# Side-chain swaps in a minibinder against a TNT domain-containing protein

The starting design was a helical minibinder of 72 residues, which lay with its second helix across a largely loop-built surface of a TNT domain-containing protein from Pseudomonadota. The target sequence may represent just one domain of that protein.

Target: MEGKVQEDLGIWPPNNGAYGPVEKVTLKPDDFVDRYGTPKGTFISPEGVLFEERALPSSSLNAPYNVYEILKPIEDVSKAKALPWFGQPGQGTQYKLSKPVQWYLDNGYLKEVTR

Starting design: MSNEVFKFALANILKALNEGNMDAVGIFLLVLKSQYSGLSPSQQRALDRFRRYFDRDEYDKLRAALQDFIAQ

Predicted complex (target, then binder):
Amino acid sequence: MEGKVQEDLGIWPPNNGAYGPVEKVTLKPDDFVDRYGTPKGTFISPEGVLFEERALPSSSLNAPYNVYEILKPIEDVSKAKALPWFGQPGQGTQYKLSKPVQWYLDNGYLKEVTR
Amino acid sequence: MSNEVFKFALANILKALNEGNMDAVGIFLLVLKSQYSGLSPSQQRALDRFRRYFDRDEYDKLRAALQDFIAQ
């Protein structure tokens, strides 16, 4: 019930969905990340984190899904576990970038990968 | 969907837009799209405009359109 209300009424989670400690990390070249959503957003995860672990509303299954390869070190990334929200269990690793994914694509930090 | 509930969701999208939280804007526009058949024709037309403006990065137009619908 509460998760459906969060989804239907547009209630964003506290702390941008961070559950527990938030660490600043550098993402390394040759690693892979993925995202449900357009590259206008800032959230990515290690490739393969289960959808329900991301604590996104189920409608995000209809969003674009892309895998990206990291080509250059990406600094100032906030790493945390996803807060259970929108009726999903969460607790998968989430990365919040300091710029939109599109910026990293445009500047050669990320490359879209065909799977 | 009642206009009261629709406007409440739009107010939260507007809040996210004003905060620069484009993840929330995109996610909640998509949530409304997933409920499209339950929207009135007026709500459907508005949502189509909101999504077009968002897709084209026309955020000033998006903000104005959200504000206009909420004010009705």
């Amino acid at each position: 019930m509460e998760g459906k209300v969060q989804e239907d009424l547009g209630i964003w989670p506290p702390n941008n969905g961070a559950y527990g400690p938030v660490e600043k990390v550098t993402l390394k070249p040759d690693d892979f990340v993925d995202r449900y959503g357009t590259p206008k957003g800032t959230f990515i995860s290690p490739e393969g984190v289960l959808f329900e672990e991301r604590a996104l509303p189920s409608s995000s299954l209809n969003a674009p899904y892309n895998v990206y390869e990291i080509l250059k070190p990406i600094e100032d990334v906030s790493k945390a576990k996803a807060l259970p929200w929108f009726g999903q269990p969460g607790q998968g690793t989430q990365y919040k970038l300091s710029k939109p994914v599109q910026w990293y694509l445009d500047n050669g930090y990320l490359k879209e990968v065909t799977r | 969907m009642s206009n009261e509930v629709f406007k409440f969701a739009l107010a939260n999208i507007l809040k996210a837009l004003n905060e620069g939280n484009m993840d929330a804007v995109g996610i909640f526009l998509l949530v409304l799209k997933s409920q499209y058949s339950g929207l009135s024709p007026s709500q459907q037309r508005a949502l189509d405009r909101f999504r077009r403006y968002f897709d084209r990065d026309e955020y000033d137009k998006l903000r104005a359109a959200l504000q206009d619908f909420i004010a009705q």

On the binder's helix 2, Ala24, Ile27 and Phe28 gathered around the target's Trp12, while Asp23 formed a salt bridge with the target's Arg35 and hydrogen bonds with its Thr42. Helix 1 ran past the target's Leu9 and Gly10. The binder's Met22, Phe54, Asp55 and Asp57 met the target's Lys40.

Every structure described here, and every gain, loss or lack of change, was estimated by computation rather than measured.

## Tyr59Asp

The first design replaced the binder's Tyr59, a helix 4 residue that only grazed the target's Lys40, with aspartate. Predicted affinity fell sharply, and the variant could not be placed reliably on the target. So faint a contact did not explain the loss; the ring may have supported the binder's own fold.

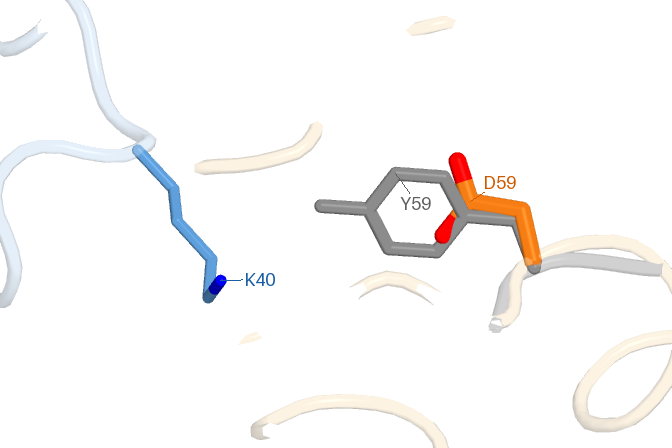
Tyr59Asp laid onto the earlier design's pose near Lys40, with the old side chain in gray, the new one in orange and target residues in blue. Each close-up shows one of several predicted models, with close polar atoms joined by dashes; the text counts only contacts that most of the models share.

## Met22Trp

The binder's Met22, at the start of helix 2, rested against the target's Lys40 and was swapped for tryptophan. This design was predicted to bind far more weakly, with no dependable binding mode. A rigid indole may not have fitted where flexible methionine could bend around the lysine.

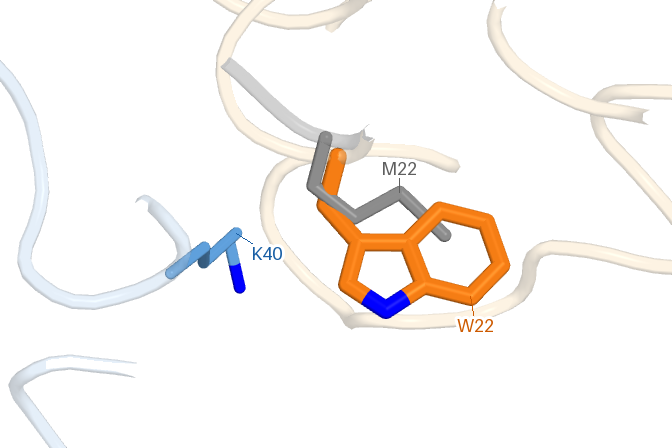
Met22Trp laid onto the earlier design's pose beside the target's Lys40.

## Leu30Gln

Glutamine took the place of the binder's Leu30, which lay against the target's Ser59 and Ala63 from the middle of helix 2. The swap was predicted to be harmful, and the position of the binder became uncertain. This small patch probably preferred a nonpolar cover to an amide that needed hydrogen-bond partners.

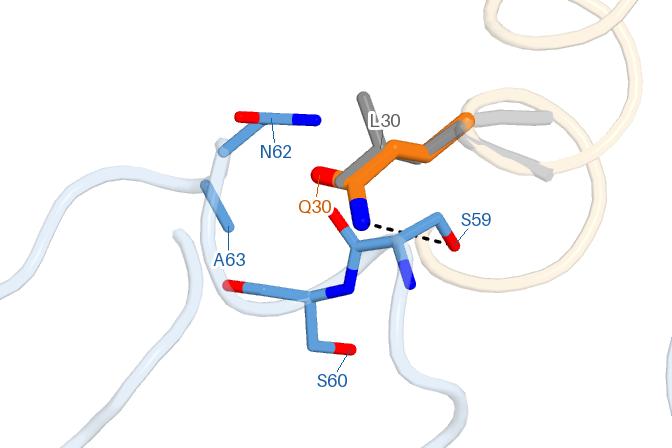
Leu30Gln with the target's Ser59, Ser60, Asn62 and Ala63.

## Phe54Trp

On helix 3, the binder's Phe54 leaned on the target's Lys40 and was enlarged to tryptophan. Predicted affinity rose, and this design became the running best. Trp54 kept the side-chain contact and added a hydrogen bond from its backbone to Lys40. The broader ring may have cradled the lysine's long aliphatic stem more fully.

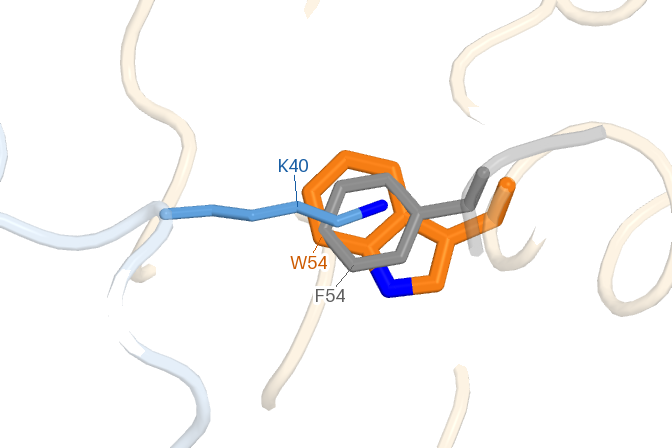
Phe54Trp next to the target's Lys40.

## Phe28Leu

The binder's Phe28 reached from helix 2 to the target's Gly10, Ile11, Trp12 and Phe86. Exchanging it for leucine brought a large decrease in predicted affinity and left no trustworthy model of the complex. With the neighboring binder residues as they stood, leucine perhaps could not reach the surface that the ring had covered.

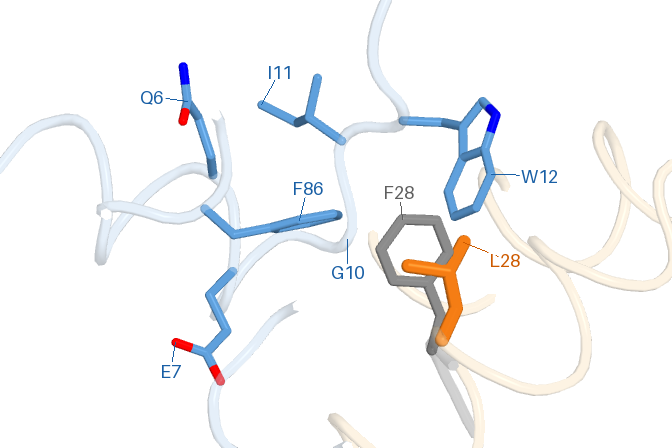
Phe28Leu among the target's Gly10, Ile11, Trp12 and Phe86.

## Phe8Leu

Leucine was next placed in helix 1, where the binder's Phe8 sat against the target's Leu9. The design was predicted to bind more tightly and became the running best, keeping Trp54. Leu8 only brushed Leu9, so added contact did not account for the gain. The smaller side chain may have let the helices settle more comfortably.

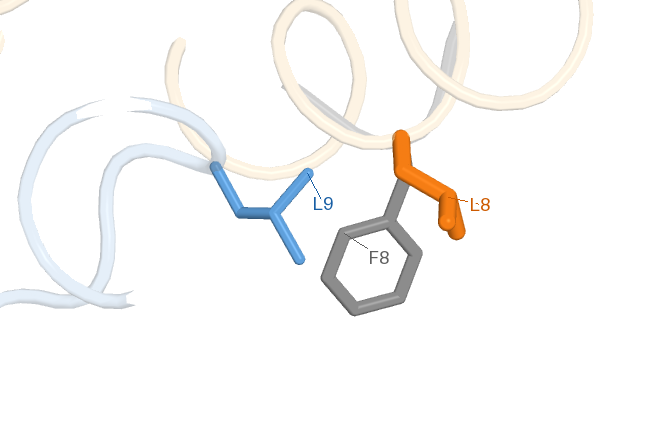
Phe8Leu opposite the target's Leu9.

## Leu30Phe

The binder's Leu30, still over the target's Ser59 and Ala63, was changed to phenylalanine. Predicted affinity held about level, and leucine stayed. The ring kept those contacts and reached the target's Asn62, while the binder's Asp23 moved against the target's Thr42. The site apparently had room for a larger nonpolar group without rewarding it.

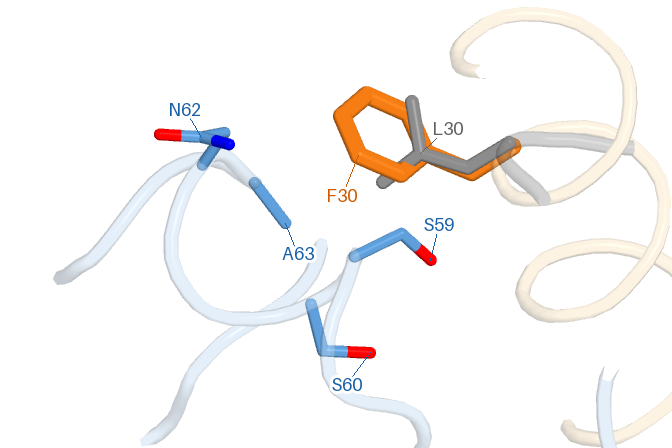
Leu30Phe with the target's Ser59, Ser60, Asn62 and Ala63.

## Phe28Trp

This design put tryptophan in place of the binder's Phe28, the ring touching the target's Gly10 to Trp12 stretch and Phe86. It was predicted to bind much more weakly and found no convincing seat. The larger ring probably crowded the target's loop.

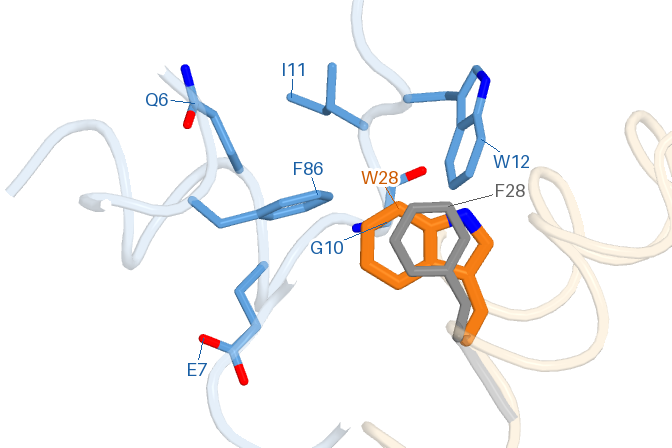
Phe28Trp beside the target's Gly10, Ile11, Trp12 and Phe86.

## Asp55Asn

The binder's Asp55, at the end of helix 3, by now made only glancing contact with the target's Lys40. Swapping it for asparagine was predicted to be harmless but no improvement, so it was not carried forward. Asn55 touched the lysine just as lightly, suggesting that the charge here contributed little.

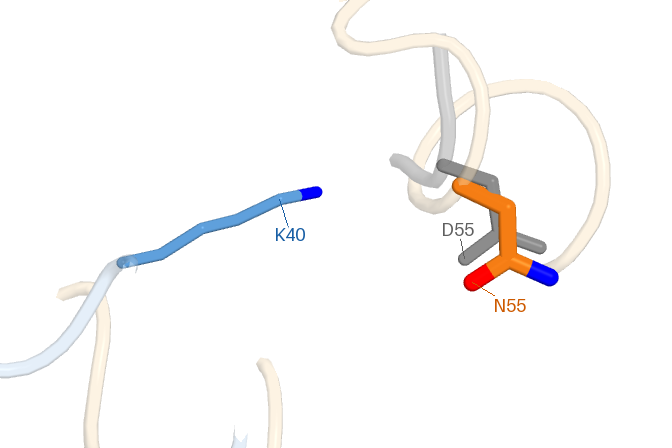
Asp55Asn near the target's Lys40.

## Phe28Met

Methionine was tried in place of the binder's Phe28, against the target's Gly10, Ile11, Trp12 and Phe86. Predicted affinity dropped steeply, and no reliable arrangement emerged. Being nonpolar and flexible was apparently not enough to replace the flat ring in these surroundings.

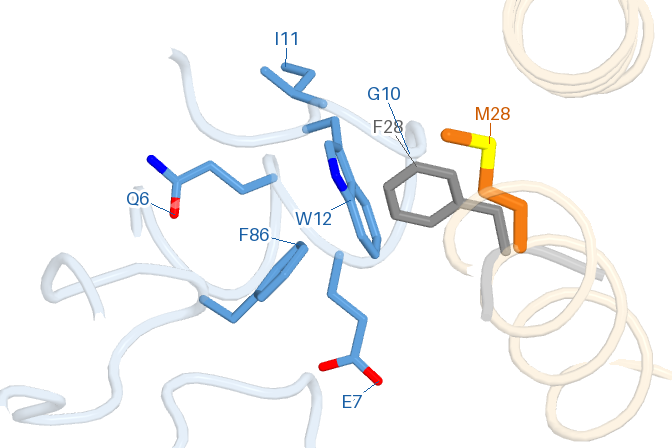
Phe28Met among the target's Gly10, Ile11, Trp12 and Phe86.

## Ala9Gln

The binder's Ala9, on helix 1, lay against the target's Leu9 and was lengthened to glutamine. The swap was predicted to be very harmful. Gln9 met the target's Asp8 instead of Leu9, with no hydrogen bond to compensate. A close approach that suited a methyl group likely had no room for a long polar chain.

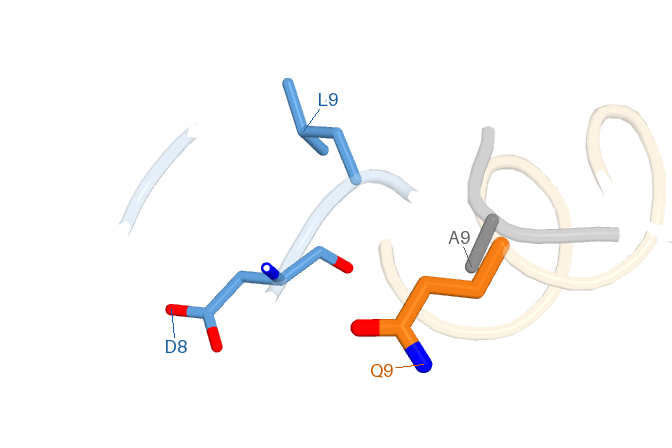
Ala9Gln facing the target's Asp8 and Leu9.

## Gln35Arg

Near the end of helix 2, the binder's Gln35 hydrogen-bonded to the target's Asp8 and was replaced with arginine. Predicted affinity increased, and the swap joined Leu8 and Trp54 in the running best. The binder's new Arg35 formed salt bridges with the target's Glu7 and Asp8. Attraction to this acidic patch seemingly outweighed repulsion from the target's nearby Lys4.

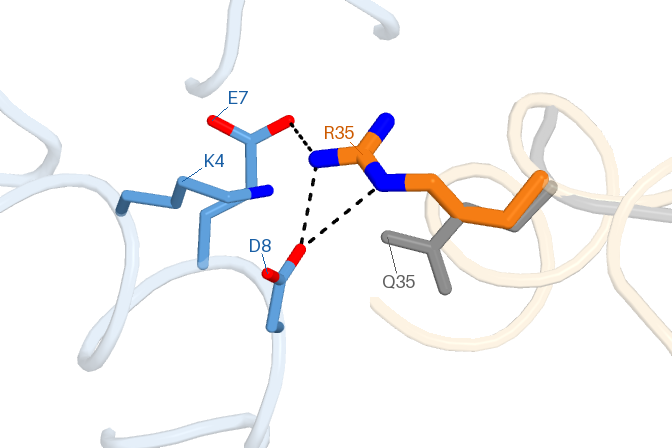
Gln35Arg with the target's Lys4, Glu7 and Asp8.

## Asp23Ser, Ser34Glu and Asp55Pro

Three binder swaps came together: Asp23Ser, Ser34Glu and Asp55Pro. Asp23 had paired with the target's Arg35, hydrogen-bonded to Thr42 and touched Trp12, Gly41 and Phe43. Ser34 and Asp55 had merely skimmed the target's Ser59 and Lys40, respectively.

The design was predicted to bind far more weakly, and its placement was unresolved. Losing the Asp23 network was a plausible cause, but proline could have distorted helix 3, and no swap could be blamed individually.

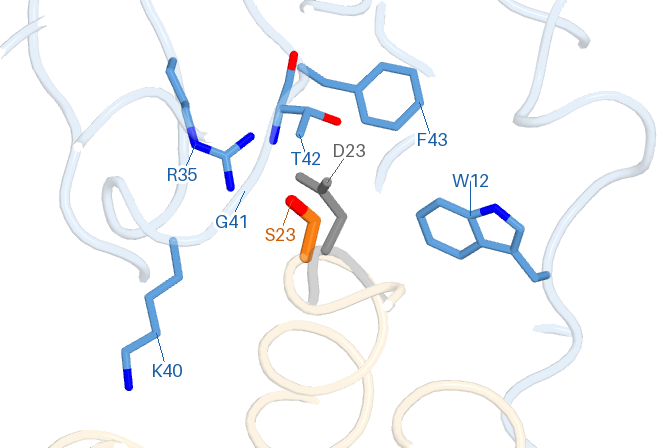
Asp23Ser laid onto the earlier design's pose, with the target's Trp12, Arg35, Lys40, Gly41, Thr42 and Phe43.

## Val31Asn

The binder's Val31, on helix 2, nestled against the target's Glu7 and Pro57 and was changed to asparagine. Predicted affinity fell. Asn31 hydrogen-bonded to the target's Glu7 backbone and Ser59, but no longer touched Pro57. The binder's Leu30 also lost contact with Ser59, and its Arg35 lost the salt bridge to Glu7. In this setting, the new bonds apparently did not repay those losses.

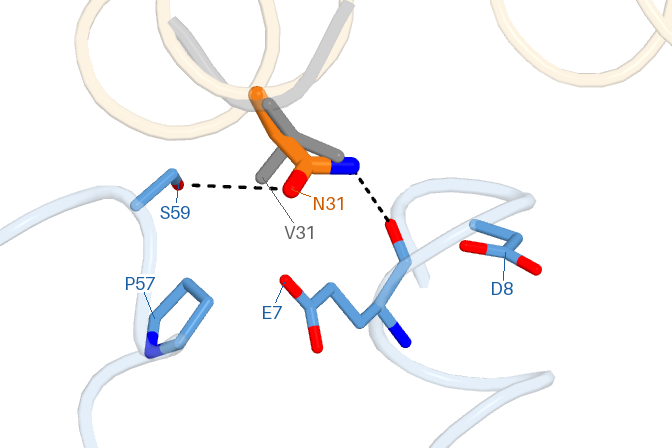
Val31Asn among the target's Glu7, Asp8, Pro57 and Ser59.

## Val5Leu, Ile27Trp and Phe28Trp

This design enlarged three binder residues through Val5Leu, Ile27Trp and Phe28Trp. Val5 had just reached the target's Leu9, Ile27 had lain on Trp12 and Pro57, and Phe28 had covered Gly10 to Trp12 and Phe86. Predicted affinity decreased greatly, leaving no credible docked structure. Adjacent tryptophans probably overfilled the interface, though Phe28Trp had been costly alone and the other swaps could not be judged separately.

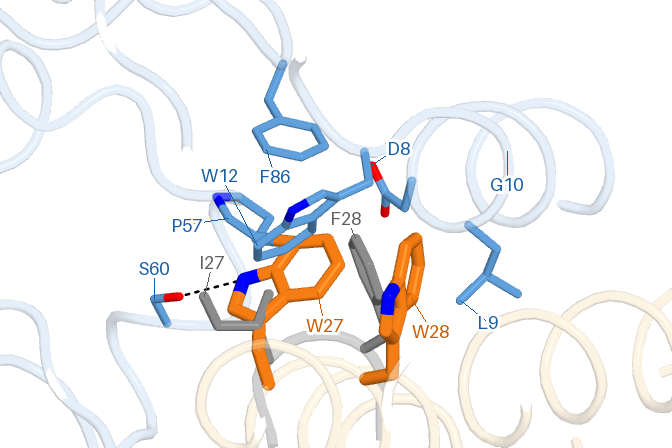
Ile27Trp and Phe28Trp near the target's Gly10, Trp12, Pro57 and Phe86.

## Leu30Phe alongside the binder's Arg35

Phenylalanine again replaced the binder's Leu30 over the target's Ser59 and Ala63, now with Gln35Arg present. Predicted affinity was essentially unchanged, and the running best stood. Phe30 once more extended to the target's Asn62. The binder's Asp23 switched its salt bridge from the target's Arg35 to Lys96, and the binder's Arg35 moved clear of the target's Lys4. These shifts appeared to bring no net benefit.

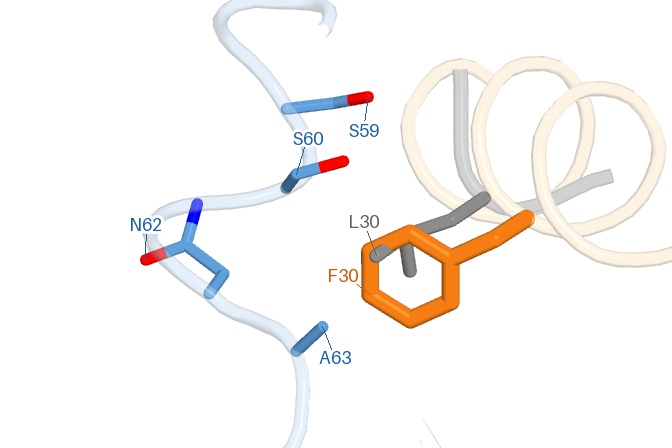
Leu30Phe beside the target's Ser59, Ser60, Asn62 and Ala63.

## Ile27Ala, Phe28Leu and Val31Asn

Three neighbors on the binder's helix 2 changed at once: Ile27Ala, Phe28Leu and Val31Asn. Ile27 had touched the target's Trp12 and Pro57, Phe28 its Gly10 to Trp12 stretch and Phe86, and Val31 its Glu7 and Pro57. The combination was predicted to bind more tightly and became the running best.

Ala27 retained Trp12, Leu28 retained Gly10 and Trp12, and Asn31 hydrogen-bonded to the Glu7 backbone and Ser59. Elsewhere, the binder's Leu8 closed on the target's Leu9, and its Asp23 gained a hydrogen bond to the Phe43 backbone while leaving Trp12. The binder's Arg35 lost its Glu7 salt bridge but lay closer against Asp8, and its Leu30 left Ser59.

Phe28Leu and Val31Asn had each lowered predicted affinity alone, so context mattered. Trimming positions 27 and 28 together may have let the helix reseat, but Ile27Ala was never tried alone, and the credit belonged to the set.

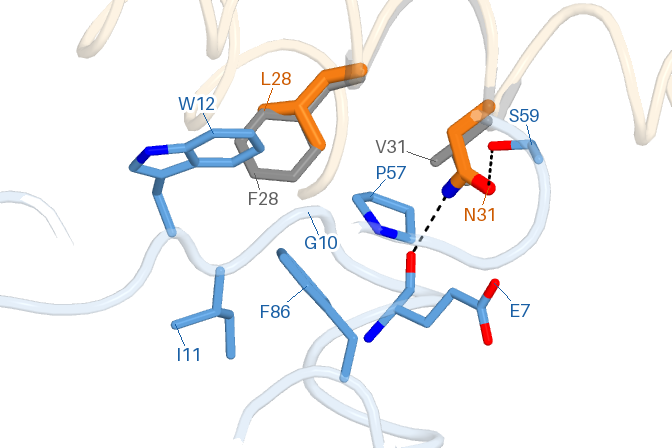
Phe28Leu and Val31Asn with the target's Glu7, Gly10, Trp12, Pro57 and Ser59.

## Leu28Tyr

The binder's Leu28, resting on the target's Gly10 and Trp12, was swapped for tyrosine. Predicted affinity fell a long way. Tyr28 touched the same residues, but the binder's Leu8 drew back from the target's Leu9. The binder's Asn31 lost its close fit against Ser59 and traded its bond to the Glu7 backbone for one to the side chain. The ring may have wedged the reseated helix away from the target.

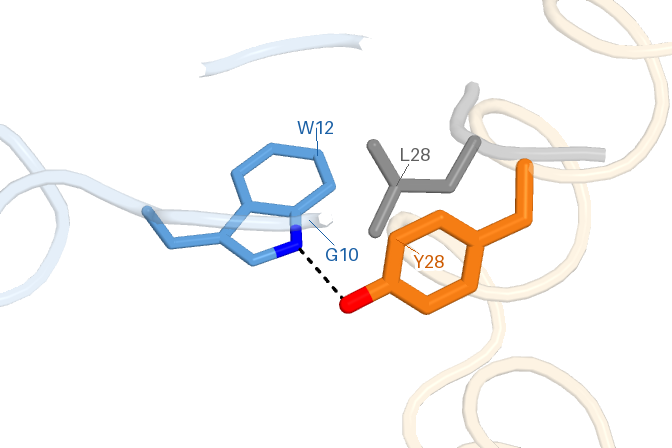
Leu28Tyr against the target's Gly10 and Trp12.

## The final design

The best design overall carried Phe8Leu, Ile27Ala, Phe28Leu, Val31Asn, Gln35Arg and Phe54Trp. It was predicted to bind far more tightly than the start, and its interface was modelled with confidence.

Final design: MSNEVFKLALANILKALNEGNMDAVGALLLNLKSRYSGLSPSQQRALDRFRRYWDRDEYDKLRAALQDFIAQ

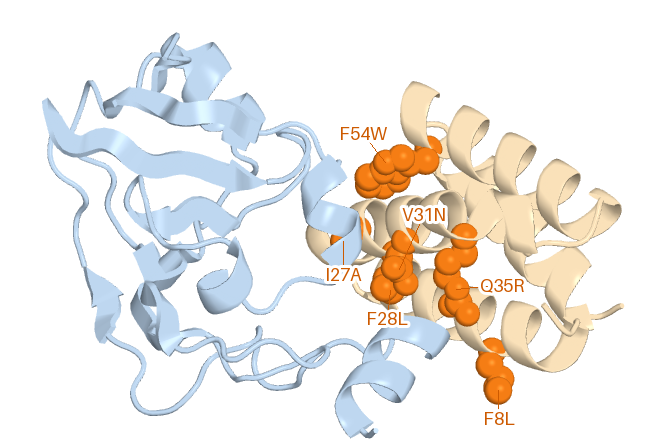
The final complex, with the target in pale blue, the binder in pale orange and side chains that differ from the start as orange spheres.

## What this target wants from a binder

Around the target's Gly10 and Trp12, the predictions favored a compact nonpolar face of binder Ala24, Ala27 and Leu28, accompanied by Asn31 bonding to the target's Glu7 backbone and Ser59. Positions 27, 28 and 31 were best treated as a unit. With Ile27 and Val31 present, phenylalanine was preferred at 28, and tryptophan, methionine and tyrosine each fared poorly there in the settings tried.

Charged residues flanked this face. The predictions favored arginine at binder position 35 against the target's Asp8. The final model also retained binder Asp23 against the target's Arg35 and Thr42, Asp57 against Lys40, and Asn12 against the Leu9 backbone, although none of these was tested alone.

Beside the target's Lys40, the predictions favored tryptophan at binder position 54 and methionine at 22, while 55 accepted aspartate or asparagine. Beside the target's Leu9, they favored leucine at 8 and alanine at 9, and position 30 took leucine or phenylalanine equally well. They argued against tryptophan at 22, glutamine at 9 or 30, and aspartate in place of Tyr59, despite that tyrosine's slight contact with the target.